Designing a nanobody against a Rummeliibacillus VOC family protein

The target, a VOC family protein from Rummeliibacillus (possibly one domain of it): MHLLSSVSVLLVSDIELARLFYQTVLSCHEVDGILFRRDCGLAIKLVQAEKIEDVKPNRNLWNVFSYVEDEERLDKLFHEAKAHGALFAYYPKIREIGDEKLKEFAIRDLDGYLIGFGLAIER

The starting nanobody, numbered sequentially along its chain: QVQLVESGGGLVQAEGSLRLSCLVSGDISNVIAMGWYRQAPGKQREFVARILLRGSIRYADSVRGRFTISKDNSKKTLYLQMGSLQPEDTAVYYCRLYRSGSYWGQGTQVTVSS

Structure prediction before any mutation:
Amino acid sequence: MHLLSSVSVLLVSDIELARLFYQTVLSCHEVDGILFRRDCGLAIKLVQAEKIEDVKPNRNLWNVFSYVEDEERLDKLFHEAKAHGALFAYYPKIREIGDEKLKEFAIRDLDGYLIGFGLAIER
Amino acid sequence: QVQLVESGGGLVQAEGSLRLSCLVSGDISNVIAMGWYRQAPGKQREFVARILLRGSIRYADSVRGRFTISKDNSKKTLYLQMGSLQPEDTAVYYCRLYRSGSYWGQGTQVTVSS
């Protein structure tokens, strides 16, 4: 089975500043105009808005949600983002949906985009 | 902790000039950029200008050519030189520091009379 990946496209008010944010706060690296962080599956393409008023992140929903492989990677990502002073929408928490437990946290970028990270964990 | 204190606001005649200052105190490690925003009565806070730590500058279209942003790293101070001021520039001006998130000052009032 072949899995196709996707890239999250974000319309940003200041692409130079946004690129620096993702490179420093989330330790992304850029390849061919795409910002990657492979240990959490993050892939983002930034597009410069012609008008700042066109930048409209979702109100209370993730604009991007990345699943990580295990809890160790989630905790490392959380500690790294915290050390870099990220603005957290919420700290790591356990949510139960049906029979699944999800551990997740989220940060906001400089335009207010909500970037979530998480994984399903065993009981 | 980081604190931002704006100063230099006041009352000025149309076509006049004013220079705002923003003194940054505290830990400025990992600062990405600094900038200015403004909020007129009854309106949303809007972008005015920002300068990256490495010097690249961006202005809002409404102020390009009239305002100049600059910084003095040794004094930890951000400036906004405002020229050719008009009544529509009347607003509370806020300093913003872009670190890994955002920090804001308390604001300084600029009033431009006809």

All structures and binding effects described here were computed, and none was measured.

Step 1. The mutations L52->M/R58->N/Y98->F/G101->A changed CDR2 and CDR3. The starting design had no reliable pose, so the old residues had no assignable contacts. The variant ranked worse. It too lacked a dependable pose, leaving the result unexplained.

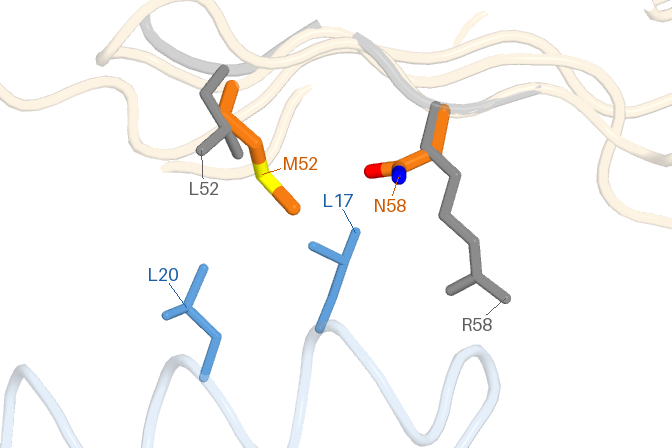
L52->M/R58->N near target L17 and L20, with the old binder laid onto the new pose; old side chains are gray, new ones orange and target residues blue. The close-ups each come from a single predicted structure, whose polar contacts are dashed; some don't hold up in repeat predictions, and the text doesn't count them.

Step 2. R50->H replaced a long cation in CDR2, its partners still undefined, with a shorter, mostly neutral ring. The predicted effect was negative. Placement on the target stayed uncertain, so contacts offered no reason.

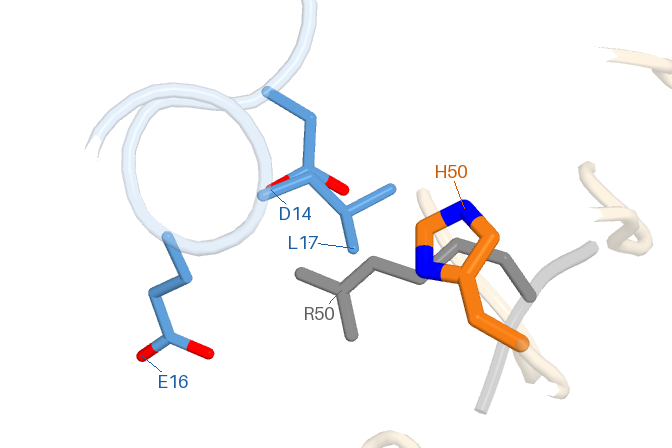
R50->H with target D14, E16 and L17.

Step 3. L52->M/R58->G/G101->H/S102->H, again made on the starting design, removed a CDR2 charge and put histidines into CDR3. This was expected to be a weaker binder. No trustworthy pose emerged to show why.

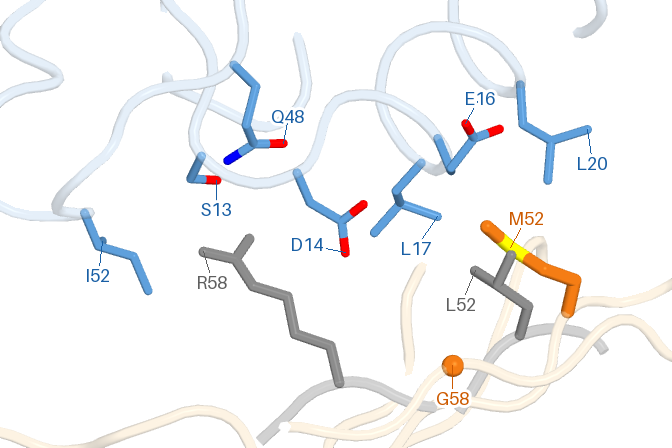
L52->M/R58->G with target S13, D14, E16, L17, L20 and Q48.

Step 4. I32->V/R50->T/L52->R/G101->N touched all three CDRs, at positions with no established partners. The combination was predicted to be damaging. The binding mode remained unresolved, and no single mutation could be blamed.

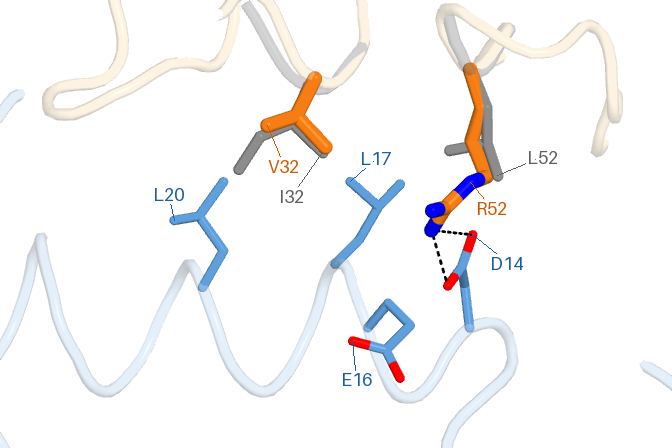
L52->R/I32->V near target D14, E16, L17 and L20, with the old binder laid onto the new pose.

Step 5. I32->L exchanged a CDR1 residue of undetermined contacts for its isomer. The variant was expected to be a far stronger binder and became the current lead. A credible pose appeared, with binder L32 against the target's helical L20 and F21. Leucine branches farther from the backbone than isoleucine, and that shape probably suited this hydrophobic patch better.

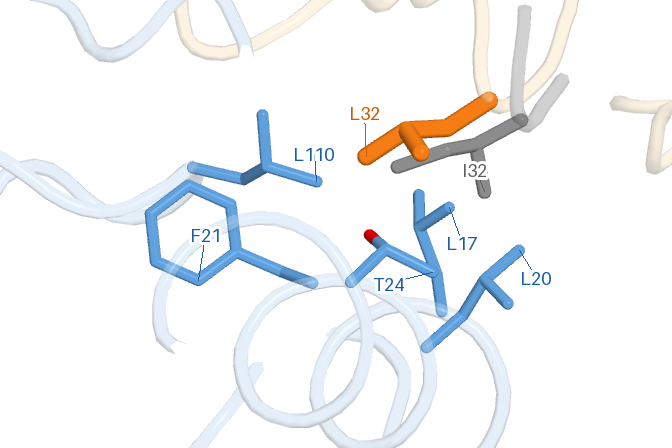
I32->L with target L17, L20, F21, T24 and L110.

Step 6. S100->G removed a CDR3 side chain. The serine had hydrogen-bonded to the backbone of target G85 and rested against A86. The predicted effect was positive, and the mutation was kept. G100 made a backbone-to-backbone hydrogen bond with G85, while binder L32 also reached target T24. Glycine, small and flexible, may have let the two loops approach more closely.

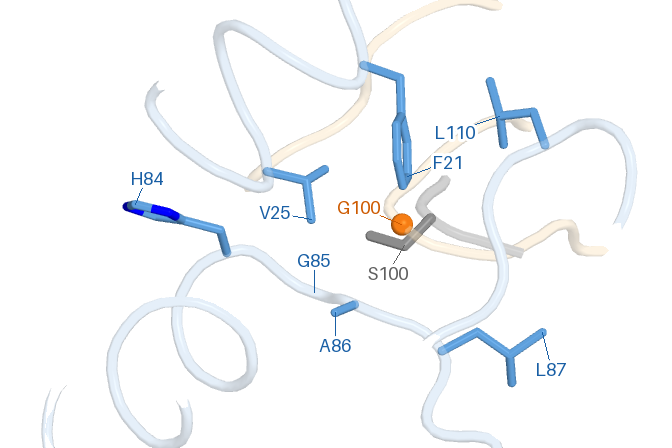
S100->G with target F21, H84, G85 and A86.

Step 7. Next came R58->D/Y98->N/G101->F. In CDR2, R58 had formed a salt bridge with target D14 and a hydrogen bond to the S13 backbone. In CDR3, Y98 had lain against target L17 and L110, and G101 had grazed G85, L87 and L110. The variant ranked far worse, with no reliable pose. An acid facing D14 and the loss of an aromatic ring beside the leucines were both plausible causes.

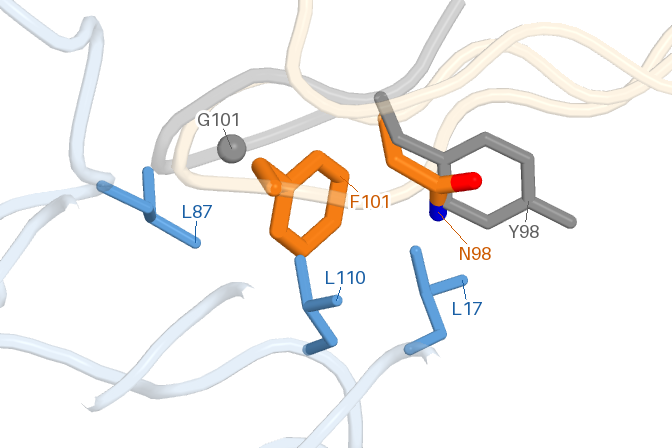
G101->F/Y98->N with target L17, L87 and L110.

Step 8. N30->L/R50->Y/G100->T altered one residue in each CDR. N30 had hydrogen-bonded to the target's A83 backbone and contacted H84, R50 had formed salt bridges with D14 and E16, and G100 had bonded to G85. The set was predicted to be severely damaging. The pose became uncertain, perhaps because polar pairings were removed or threonine crowded the loop.

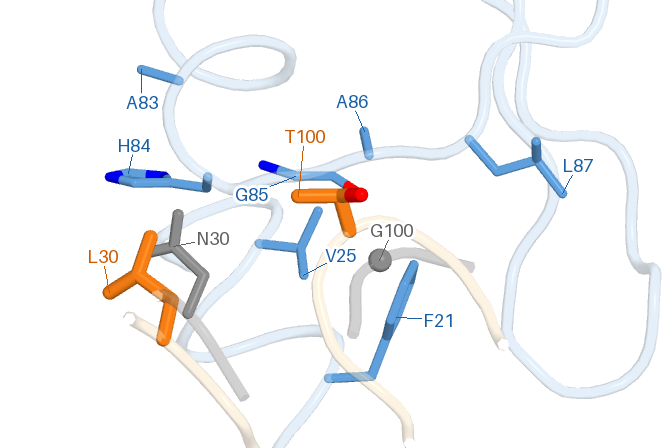
G100->T/N30->L near target A83, H84 and G85, with the variant laid onto the earlier pose.

Step 9. In R54->S/I57->T/G101->R, the two CDR2 residues had made no consistent contact, and G101 had only brushed target G85, L87 and L110. The change was predicted to be advantageous, and all three mutations entered the current lead.

S54 and T57 still had no steady partners, but R101 lay along target L87 and joined G85 through a backbone hydrogen bond. Binder G100 now bonded to the H84 backbone, and R99 to the A83 backbone, which N30 released. Binder L52 moved from target E16 and L17 to L20. Closer pairing of CDR3 with the target's backbone may have helped, though R101 was not tested alone.

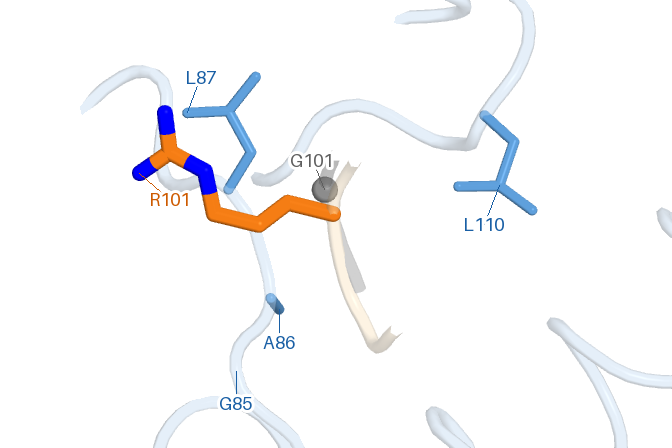
G101->R with target G85, A86, L87 and L110.

Step 10. N30->Q/S56->A/R96->Y changed a residue resting on target H84, a CDR2 serine skimming E16, and a CDR3 arginine hydrogen-bonded to the L110 backbone. The predicted effect was strongly negative. No dependable pose remained. Losing the arginine's bond was one possible cause, inseparable here from the other changes.

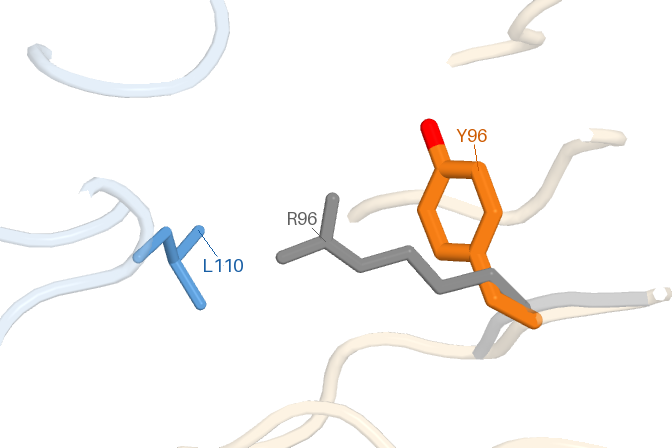
R96->Y near target L110, with the variant laid onto the earlier pose.

Step 11. G100->W put the largest side chain where glycine had paired with the backbone of target H84. This was expected to be a much weaker binder. The nanobody could no longer be placed reliably. Serine had ranked below glycine, and threonine had appeared in a poor variant, so the site probably had little room.

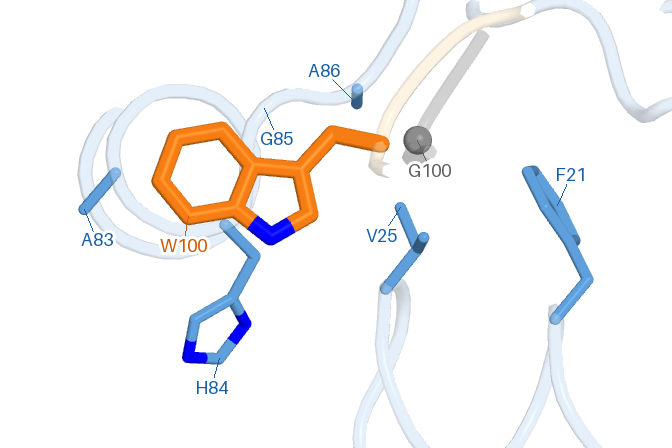
G100->W with target F21, V25, H84 and G85.

Step 12. Before L32->Y/S56->Y/R99->K, L32 had sat against target F21 and T24, S56 had lightly touched E16, and R99 had bonded to the A83 backbone. The variant ranked far worse and lacked a credible pose. Given the earlier sensitivity of position 32 to shape, tyrosine may have been too bulky, although the other mutations could have contributed.

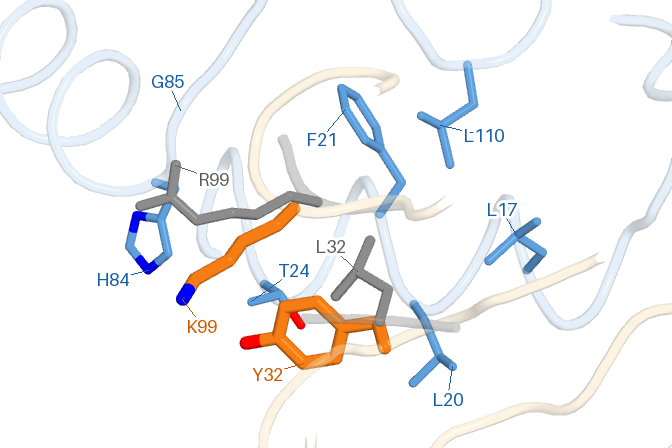
L32->Y/R99->K near target F21, T24, H84 and G85, with the variant laid onto the earlier pose.

Step 13. R58->K kept the charge of a residue that had a salt bridge with target D14 and a hydrogen bond to Q48. It was predicted to be tolerated, ranking about the same, and the current lead was unchanged. K58 bonded to the target's S13 backbone instead, suggesting that the salt bridge itself was dispensable.

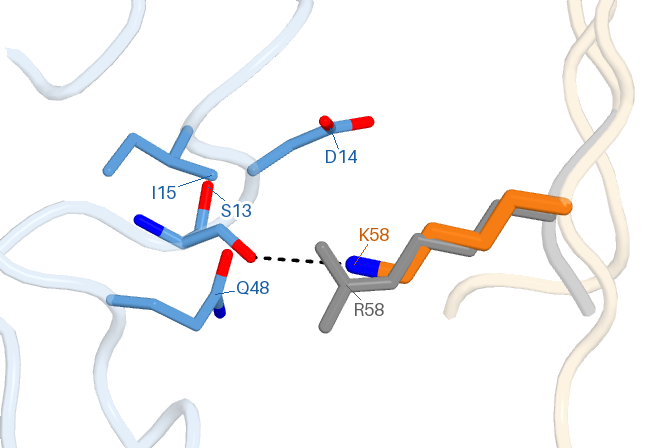
R58->K with target S13, D14 and Q48.

Step 14. S56->N/R58->E/R96->K replaced the serine near target E16, the arginine paired with D14 and Q48, and the arginine bonded to L110. The predicted effect was sharply negative, and no trustworthy pose was found. As in step 7, an acid at position 58 may have been repelled by D14, but the loss of R96 was another candidate.

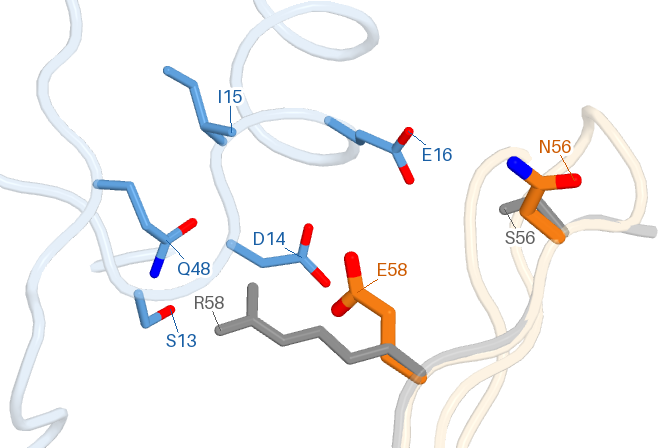
R58->E/S56->N near target D14, E16 and Q48, with the variant laid onto the earlier pose.

Step 15. L53->N/R58->K/Y98->F/R99->T spanned CDR2 and CDR3. L53 had no regular partner, R58 had engaged target D14 and Q48, Y98 had covered L17 and L110, and R99 had bonded to A83. The variant ranked better and became the current lead.

F98 kept the target leucines. The other contacts were light: N53 with L20, K58 with S13, D14 and Q48, and T99 with F21, H84, G85 and L110. Binder N30 regained its bond to A83, and L52 returned from L20 to L17. A ring without a hydroxyl may have suited the leucines, but no mutation could be credited individually.

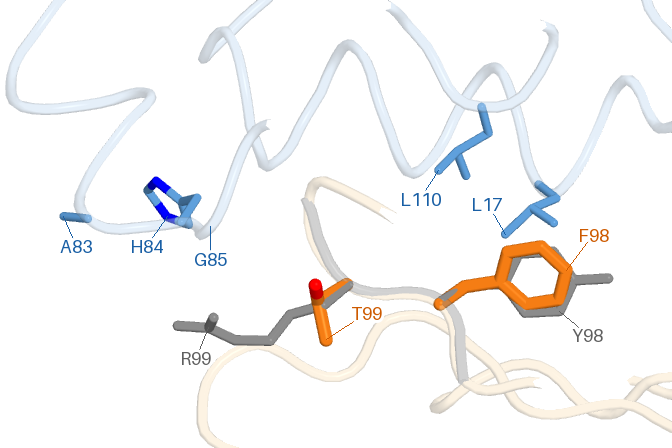
R99->T/Y98->F with target L17, H84, G85 and L110.

Step 16. N30->K/R50->Y/L52->D/F98->W altered the binder's partners for target A83 and H84 (N30), D14 and E16 (R50), L17 (L52), and L17 and L110 (F98). It was expected to be a far weaker binder. The nanobody adopted a different pose, with K30 grazing L87, Y50 against L17 and L20, D52 without steady contact, and W98 still on L17 and L110. Losing the salt bridges and adding an acid near an acidic patch probably contributed.

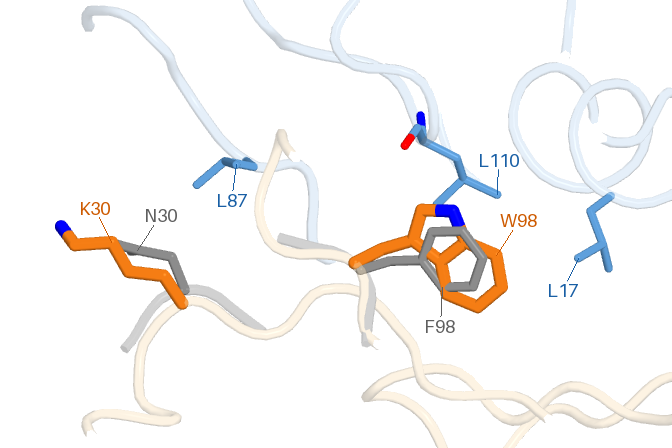
F98->W/N30->K near target L17, L87 and L110, with the old binder laid onto the new pose.

Step 17. R96->M removed the charge from a residue that by then only brushed target L110. The mutation was predicted to be highly damaging. The pose shifted, leaving M96 just touching L17. Binder K58 gained packing with D14 and F98 with F21, but L32 lost F21 and G100 lost its bond to H84. R96 may have held the binder in register, a role its sparse contacts did not reveal.

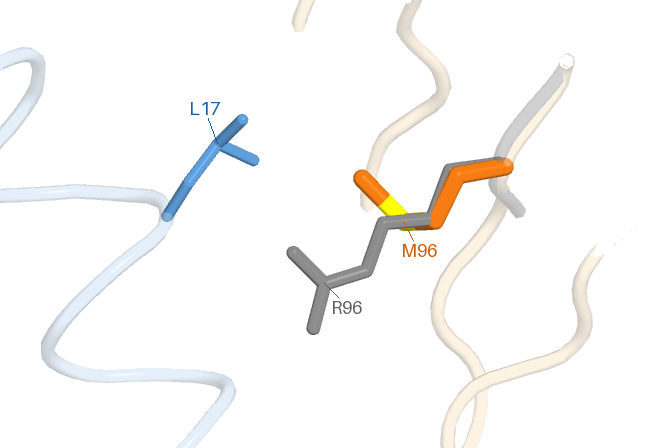
R96->M near target L17, with the old binder laid onto the new pose.

Step 18. R50->K substituted another cation for the arginine that bridged target D14 and E16. The variant ranked worse. K50 retained both salt bridges and packed against those acids and L17, yet binder L32 lost F21, and L52 slid from L17 to E16. Charge alone seemed insufficient, and arginine's reach and flat guanidinium may have positioned the neighbouring residues better.

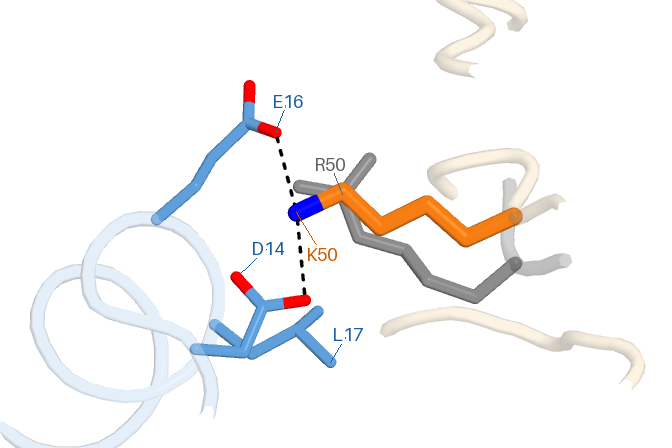
R50->K with target D14, E16 and L17.

The best design overall came from step 15 and carried I32->L/L53->N/R54->S/I57->T/R58->K/Y98->F/R99->T/S100->G/G101->R. It ranked far better than the start and had a confidently predicted interface.

Its sequence: QVQLVESGGGLVQAEGSLRLSCLVSGDISNVLAMGWYRQAPGKQREFVARILNSGSTKYADSVRGRFTISKDNSKKTLYLQMGSLQPEDTAVYYCRLFTGRSYWGQGTQVTVSS

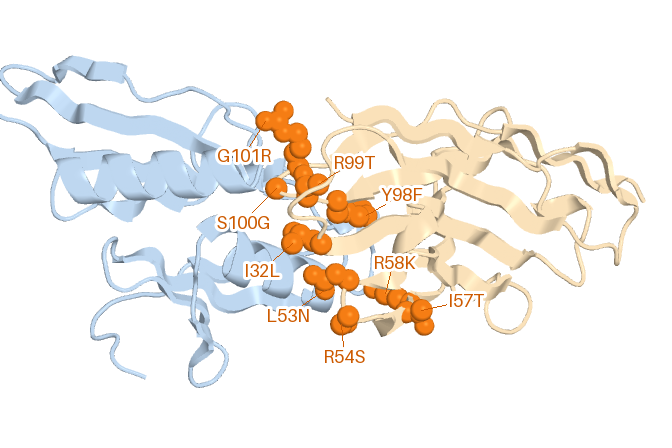
The whole final complex, with the target pale blue, the binder pale orange and side chains that differ from the start as orange spheres.

Against this target, the predictions favored hydrophobic cover for the helix and its neighbouring loop: leucine at binder position 32 on L20, F21 and T24, leucine at 52 on L17, and an aromatic ring at 98 on L17 and L110. They favored arginine at 50 for the acidic D14 and E16, with either arginine or lysine nearby at 58. The target's A83 to G85 backbone was met by N30, G100 and R101, the last also lying on L87, and arginine was preferred at 96 despite its light contact.

The predictions argued against isoleucine at 32, bulk at 100, and replacing R50 or R96, even with lysine at 50. Acids at 52 or 58 also looked unfavorable, though they were only tried alongside other mutations.